Tuning a minibinder against a PapB/FocB family regulator

The target was a PapB/FocB family protein from Enterobacteriaceae, a transcriptional regulator of fimbrial expression. The binding site lay mainly on its helices, where tyrosines and aliphatic side chains sat beside polar and acidic ones.

Target sequence: MSSLLNGGKMFLHLRPGEVSDEMFYSLIDLSSIRSEKVVNALRDHFVESKRRVDVCSKYNVNPGYLSIKIKELQGINSKAINYYQHYNQKMGVTKIS

Starting binder, 93 residues: MSEEERRKKERLKMALHNLTSTINNPNATDEDLERVLESMERIARELGVEKSPLIQRIVRMFLKARSKETKVLALIYLYVALWNAIEEKYPDN

Backbone model:
């Protein structure tokens, strides 16, 4: 009840087409991804729900590389939730001196 | 770090932590979440990071969100960003 991870699947997994522009660019800012063509391919995938094969062709991005970067953004979201939980638990239970 | 800075660091962490009861509450209303955002924006101003591109983008994510789940995610991202900002401004030695 108190943990958002119990309702978890929607928060832990970024679904193509259900990521807003602002959410996407927030995740990019949290990442190390800076290549303009890779960012554009990822945006088309997550925000516009374009298929990976189509975005790789459009932006001339290696499909294996794109898959790695998709997983990187997924990991940032799941790590933020886990980090939030970790800090919440430390403040709420005990502070170890 | 000075004793004044240590006290301020702890106050900011506690203020941020106190907002998690609302963020974690599945019955929180949109108005409850908006009050959390306002509180986080005050913390951001106290830290001097309210105008950073990261903070502004997360705030916009919240304001444009169409679902409560996305609003909650934005607040979780903002919590983590502000916690990191506290640690950067008042690092432990």
């Amino acid at each position: 009840m108190s943990s958002l991870l119990n309702g978890g699947k929607m928060f832990l997994h970024l679904r193509p087409g259900e990521v807003s522009d602002e959410m996407f660019y927030s995740l990019i800012d949290l990442s190390s991804i800076r290549s303009e063509k890779v960012v554009n391919a990822l945006r088309d995938h997550f925000v516009e729900s374009k298929r990976r094969v189509d975005v790789c062709s459009k932006y001339n991005v290696n499909p294996g590389y794109l898959s790695i970067k998709i997983k990187e953004l997924q990991g940032i979201n799941s790590k933020a939730i886990n980090y939030y939980q970790h800090y919440n638990q430390k403040m709420g239970v005990t502070k170890i001196s | 770090m000075s004793e004044e800075e240590r006290r301020k660091k702890e106050r900011l962490k506690m203020a941020l932590h106190n907002l998690t009861s609302t963020i974690n509450n599945p019955n929180a209303t949109d108005e409850d979440l908006e009050r959390v955002l306002e509180s986080m924006e005050r913390i951001a101003r106290e830290l001097g990071v309210e105008k950073s591109p990261l903070i502004q983008r997360i705030v916009r994510m919240f304001l444009k969100a169409r679902s409560k789940e996305t609003k909650v995610l934005a607040l979780i991202y903002l919590y983590v960003a502000l916690w990191n900002a506290i640690e950067e401004k008042y690092p432990d030695n």

All structures and outcomes here came from computational prediction, and none was measured. Each trial mutated the best binder so far, called the baseline, and was compared with it.

1. Binder Thr20 went to Gln and Arg57 to Tyr. Thr20 had touched target Tyr84 and hydrogen-bonded to target Asn88, while Arg57 lay against target Asp29. The variant's predicted affinity decreased, and it was dropped. No reliable binding pose emerged, but losing either a short hydrogen-bonding side chain or a positive charge beside an acid could have been responsible.

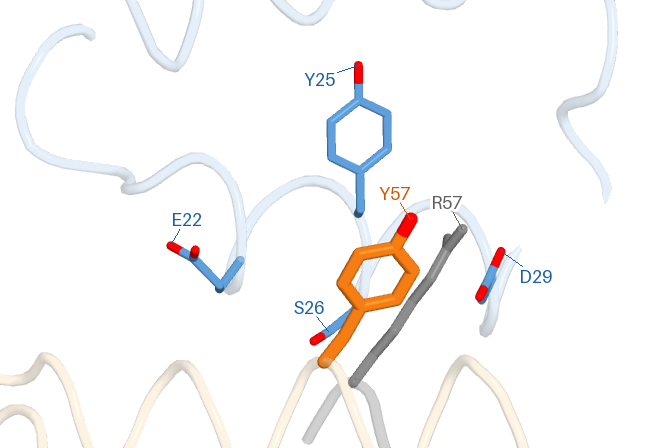
Arg57 to Tyr near target Glu22, Tyr25, Ser26 and Asp29, with the old side chain gray, the new one orange and target residues blue. Only one of the repeated predictions is pictured each time, with dashes for its possible hydrogen bonds; the text counts only contacts that most of the models share.

2. Binder Arg60 went to Gln and Glu69 to Asp. Arg60 had no regular partner, and Glu69 rested on target Phe11. With these mutations, predicted affinity stayed about where it was, so neither was kept. Gln60 also lacked a partner and the shorter Asp69 only grazed target Leu4 and Phe11, suggesting that the original contact contributed little.

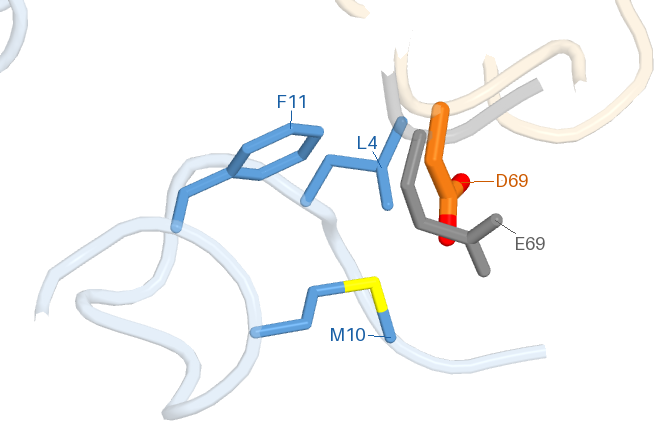
Glu69 to Asp, with target Leu4, Met10 and Phe11.

3. Binder Met14 and Asn84 both went to Phe. Met14 had leaned on target Met91, and Asn84 had brushed target Tyr87. This yielded a binder predicted to be roughly equivalent to the baseline, which stood. Phe14 lost its contact while Phe84 met target Tyr83, so a loss and a gain may have cancelled.

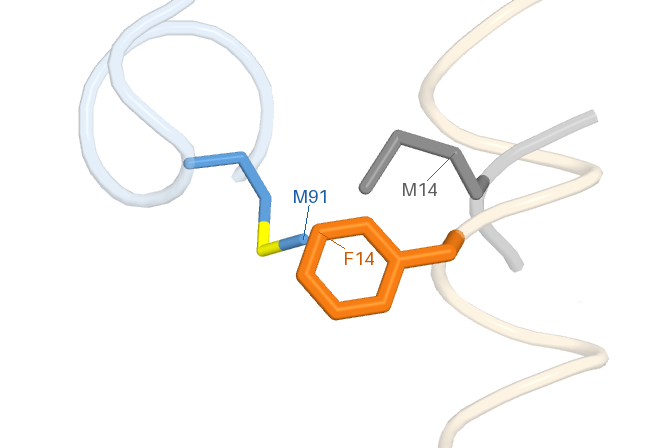
Met14 to Phe, with target Met91.

4. Binder Asn24 went to His and Val72 to Trp. Asn24 had packed against and hydrogen-bonded to target Tyr84, and Val72 had touched target Leu4. Predicted binding held steady, and the baseline was retained. His24 preserved both interactions, as a polar ring can. Trp72 found no lasting partner, which suggested that the Leu4 contact was dispensable.

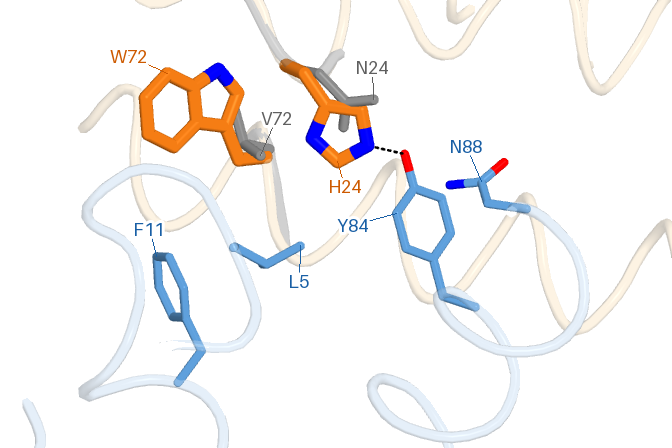
Asn24 to His and Val72 to Trp near target Leu5, Phe11, Tyr84 and Asn88, with the old binder overlaid on the new pose.

5. Binder Arg57 went to Ser and Ile76 to Phe. Arg57 had met target Asp29, and Ile76 had nestled against target Ile81 and Tyr84. The variant's predicted affinity decreased sharply, and it was discarded. It could not be placed with confidence. A rigid ring may have crowded the isoleucine's space, or the missing charge may have mattered.

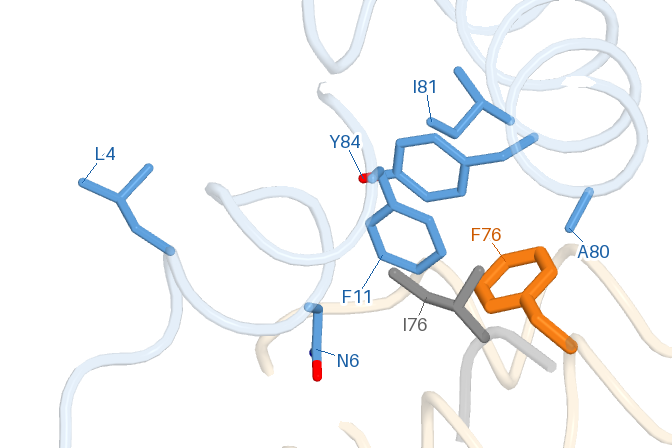
Binder Ile76 to Phe, with target Phe11, Ala80, Ile81 and Tyr84.

6. Binder Met61 went to Arg and Trp83 to Tyr. Met61 had grazed target Glu22, while Trp83 covered target Tyr87 and Met91. With this pair, predicted affinity fell steeply, and the baseline stood. The pose was uncertain, though tyrosine's smaller surface and a new charge at position 61 were both plausible causes.

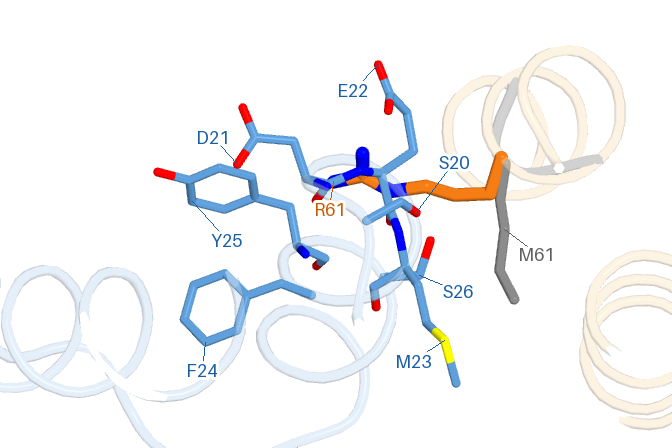
Met61 to Arg, overlaid on the earlier pose beside target Ser20 through Ser26.

7. Binder Tyr77 went to Leu and Val80 to Ile. Tyr77 had contacted target Leu27 and Ala80 and hydrogen-bonded to target Asn77. Val80 had sat among target Ala80, Tyr83 and Tyr84. The mutations yielded a much looser predicted binder and were dropped. There was no dependable pose, but both replacements were hydrophobic, hinting that this patch also required a particular shape.

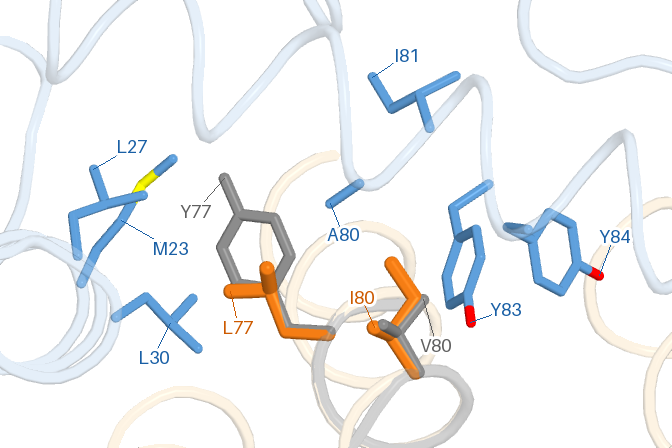
Tyr77 to Leu and Val80 to Ile, overlaid on the earlier pose near target Leu27, Ala80, Tyr83 and Tyr84.

8. Binder Ile76 went to Ala and Tyr77 to Arg. Between them, the old residues had touched target Leu27, Asn77, Ala80, Ile81 and Tyr84. Predicted binding worsened greatly, and neither was kept. No convincing complex formed. Alanine may have left a cavity, and arginine may have put a charge against a largely nonpolar surface.

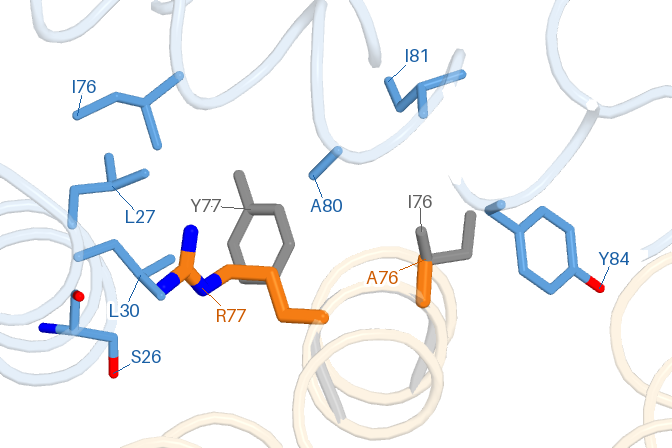
Binder Ile76 to Ala and Tyr77 to Arg, overlaid on the earlier pose near target Leu27, Leu30, Ala80, Ile81 and Tyr84.

9. Binder Pro53 went to Ala and Glu69 to Lys. Pro53 had no consistent contact, and Glu69 lay on target Phe11. The variant's predicted affinity was maintained, leaving the baseline unchanged. Ala53 just reached target Asp29, and Lys69 still lay on Phe11. With Glu, Asp and Lys all tolerated, charge seemed unimportant at position 69.

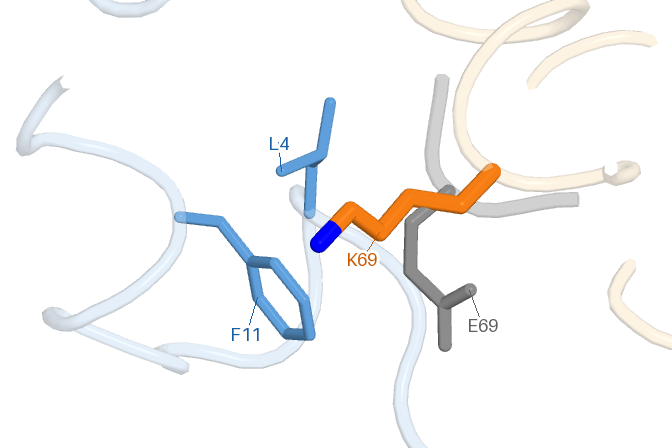
Glu69 to Lys, with target Leu4 and Phe11.

10. Binder Met61 went to Arg and Val80 to Trp. Met61 had skimmed target Glu22, and Val80 had fitted against target Ala80, Tyr83 and Tyr84. With these mutations, predicted affinity fell far below the baseline, which stayed. The pose was unresolved. Tryptophan was probably too large for the valine's space, although Arg61, shared with trial 6, could also have been to blame.

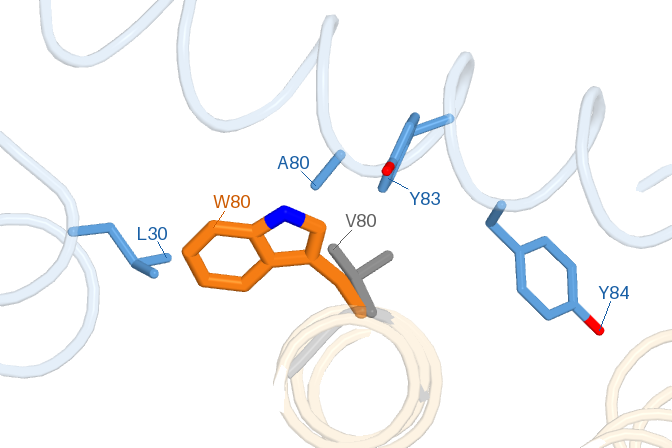
Val80 to Trp, overlaid on the earlier pose near target Leu30, Ala80, Tyr83 and Tyr84.

11. Binder Met61 went to Ile and Leu73 to Met. Met61 had lightly touched target Glu22, and Leu73 had contacted target Phe11, Met23 and Ile81. The pair yielded a much tighter predicted binder and became the baseline. Ile61 settled against target Ser26 and Leu30, while Met73 kept leucine's partners. Binder Ser67 gained backbone and side-chain hydrogen bonds to target Glu22, and binder Tyr77 left target Leu27. The compact, branched isoleucine may have seated the binder's third helix better, but neither mutation was tested alone.

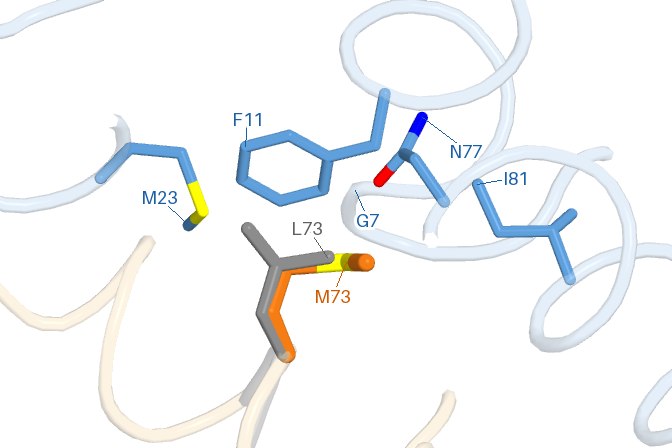
Leu73 to Met near target Phe11, Met23 and Ile81, with the old binder overlaid on the new pose.

12. Binder Ile61 went to Trp and Trp83 to Tyr. Ile61 had rested on target Ser26 and Leu30, and Trp83 on target Tyr87 and Met91. Predicted binding worsened severely, and the variant was dropped. The binder shifted: Trp61 met target Glu22 and Met23, Tyr83 reached only target Tyr87, and binder Arg66 and Ser67 lost their hydrogen bonds to Glu22. Extra bulk at one position and less coverage at the other may both have contributed.

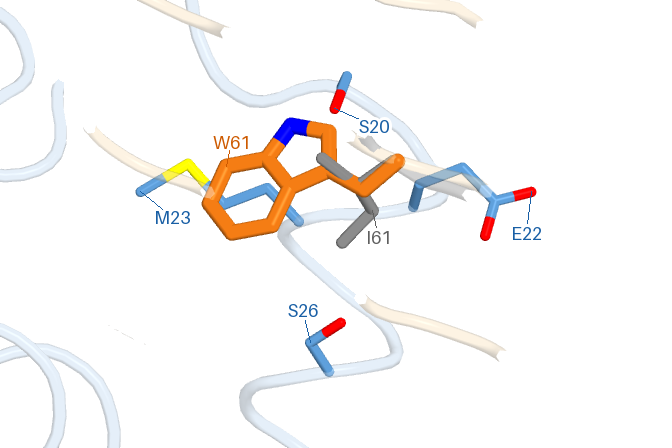
Ile61 to Trp near target Ser20, Glu22, Met23 and Ser26, with the old binder overlaid on the new pose.

13. Binder Asn25 went to His and Asn84 to Arg. Asn25, in a loop, had no stable partner, while Asn84 in this baseline hydrogen-bonded to target Tyr87. The variant's predicted affinity was maintained, and the baseline stood. His25 remained unengaged and Arg84 only brushed target Tyr83 and Tyr87, so that hydrogen bond appeared expendable.

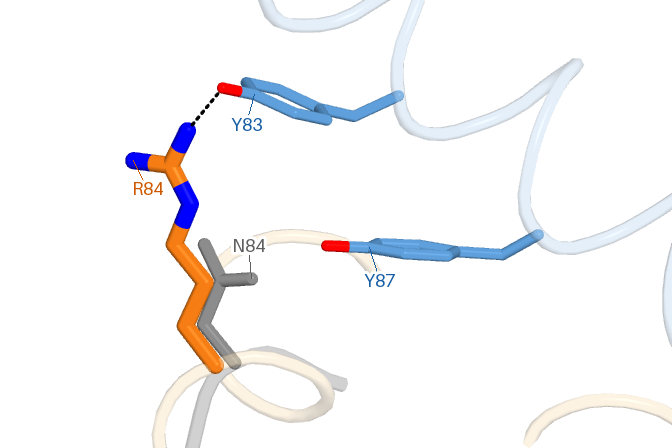
Asn84 to Arg, with target Tyr83 and Tyr87.

14. Binder Asn24 went to Tyr and Thr70 to Arg. They had packed against and hydrogen-bonded to target Tyr84 and Glu22, respectively. With both mutations, predicted affinity fell sharply, and they were discarded. No trustworthy pose remained. Arginine can pair with glutamate, but it may have been too long here, or tyrosine may have overfilled a spot that had accepted histidine.

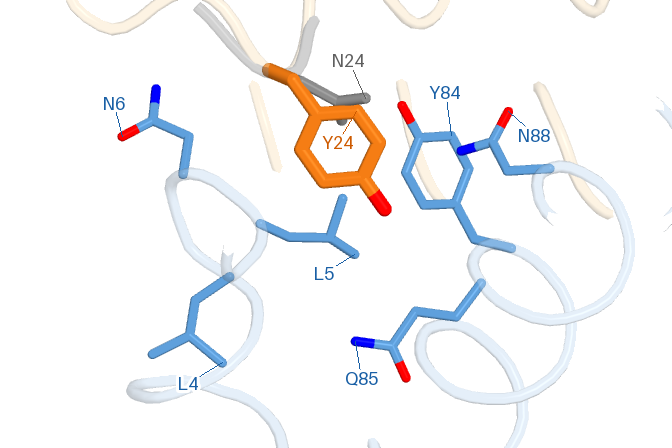
Asn24 to Tyr, overlaid on the earlier pose near target Leu4, Leu5, Tyr84 and Asn88.

15. Binder Ile61 went to Gln and Arg66 to His. Ile61 had contacted target Ser26 and Leu30, and loop residue Arg66 had made a backbone hydrogen bond to target Glu22. This yielded a far looser predicted binder, which was not kept. Gln61 merely grazed target Glu22 and Ser26, His66 disengaged, and binder Ser67 and Thr70 lost their hydrogen bonds to Glu22. New contacts, including a salt bridge from binder Arg57 to target Asp29, apparently could not compensate.

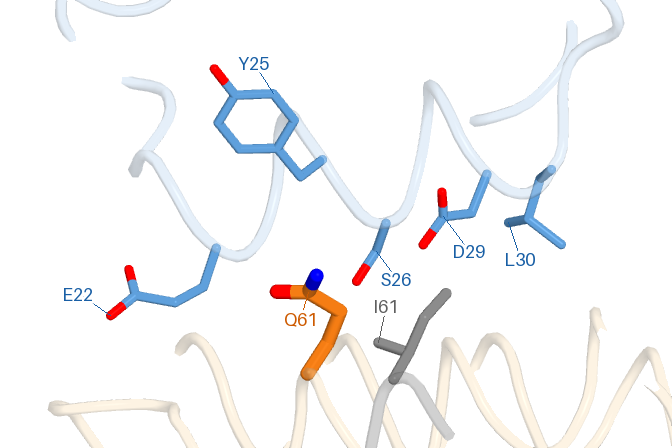
Ile61 to Gln, with target Glu22, Tyr25, Ser26, Asp29 and Leu30.

16. Binder Arg57 went to Lys and Tyr77 to Phe. Arg57 had lain against target Asp29, near the like charge of target Arg34, and Tyr77 against target Leu30 and Ala80. Predicted binding improved, and this became the baseline. Lys57, still near Arg34, hydrogen-bonded to the Asp29 backbone and touched Leu30. Phe77 added target Ile76 to its partners. Binder Glu69 gained target Met23, while binder Met73 lost target Ile81. Removing a hydroxyl from a nonpolar patch may have helped, as may lysine's fit.

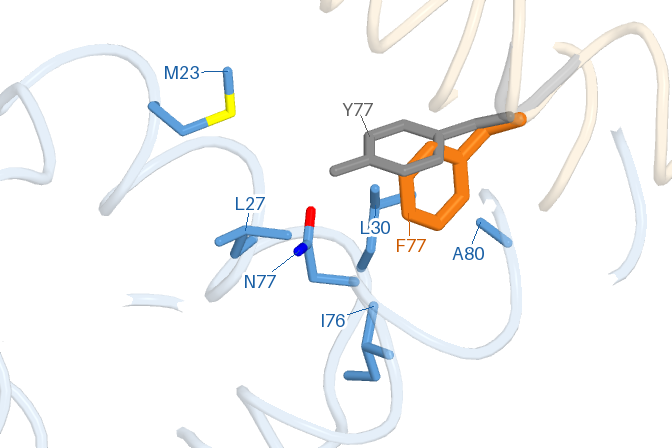
Tyr77 to Phe, with target Leu27, Leu30, Ile76, Asn77 and Ala80.

17. Binder Asn24 went to Asp and Ile61 to Trp. Asn24 had hydrogen-bonded to target Tyr84, and Ile61 had sat on target Ser26 and Leu30. The variant's predicted affinity decreased greatly, and it was dropped. Both new residues kept those contacts, with Asp24 adding target Leu4 and Trp61 hydrogen-bonding to target Asp29, so the local contacts did not explain the result. Losses elsewhere, including binder Ser67's backbone bond to target Glu22 and binder Lys57's contact with target Leu30, hinted that tryptophan disturbed its neighbors.

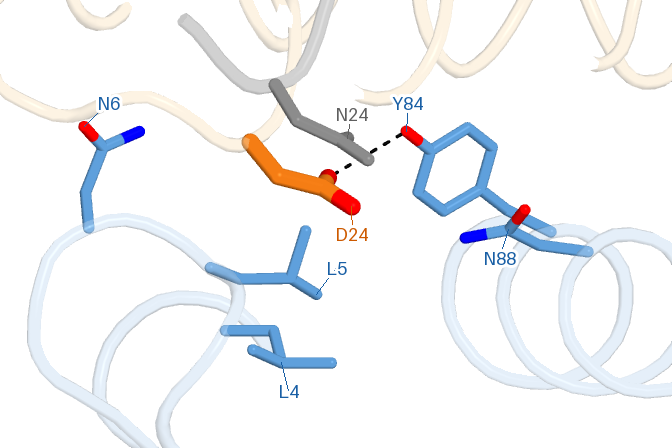
Asn24 to Asp, with target Leu4, Leu5, Asn6, Tyr84 and Asn88.

18. Binder Ile23 and Leu54 both went to Asp. Ile23 had pressed on target Tyr84, and Leu54 had just reached target Leu30. With these mutations, predicted affinity fell steeply, and the baseline stood. Asp23 traded packing for a hydrogen bond to Tyr84, and Asp54 had no steady partner. Binder Asn24 and Ile61 also lost packing against target Tyr84 and Ser26, respectively. New hydrogen bonds probably could not repay the cost of replacing hydrophobic side chains with charges.

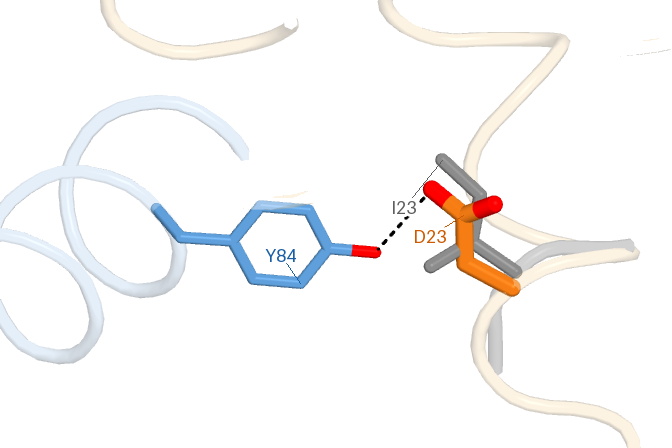
Ile23 to Asp, with target Tyr84.

The best design came from trial 16 and was predicted to bind far better than the start. It carried Arg57 to Lys, Met61 to Ile, Leu73 to Met and Tyr77 to Phe.

Final sequence: MSEEERRKKERLKMALHNLTSTINNPNATDEDLERVLESMERIARELGVEKSPLIQKIVRIFLKARSKETKVMALIFLYVALWNAIEEKYPDN

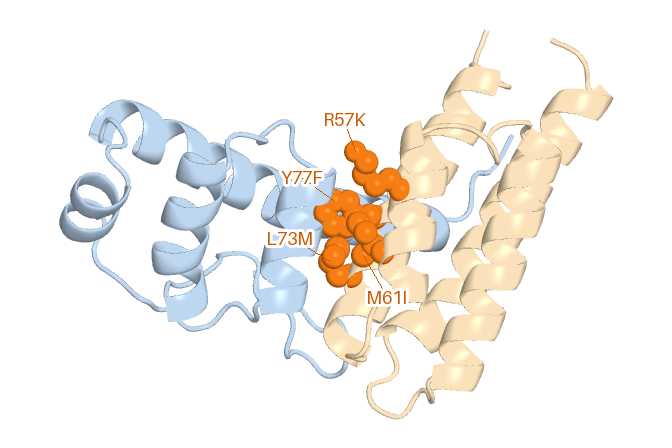
The final complex, with the target pale blue, the binder pale orange and side chains that differ from the start as orange spheres.

The predictions favored a closely fitted hydrophobic face on the binder's fourth helix. Binder Ile76, Tyr79 and Val80 gathered around target Tyr84, binder Phe77 met target Leu30, Ile76 and Ala80, and binder Trp83 spanned target Tyr87 and Met91. On the binder's first helix, they favored nonpolar Ile23 beside modestly sized hydrogen-bonding residues at 20 and 24, facing target Tyr84 and Asn88.

Elsewhere on the binder, they favored a compact hydrophobic residue at 61, paired with Met73, a positive side chain at 57, and hydrogen bonds from residues 66, 67 and 70 to target Glu22. Binder positions 14, 25, 53, 60, 69, 72 and 84 tolerated what was tried. The predictions disfavored bulky or polar residues at 61, resizing 76, 80 or 83, losing the ring at 77, and putting charges at hydrophobic contacts. Because mutations always came in pairs, each single-position preference remained an inference.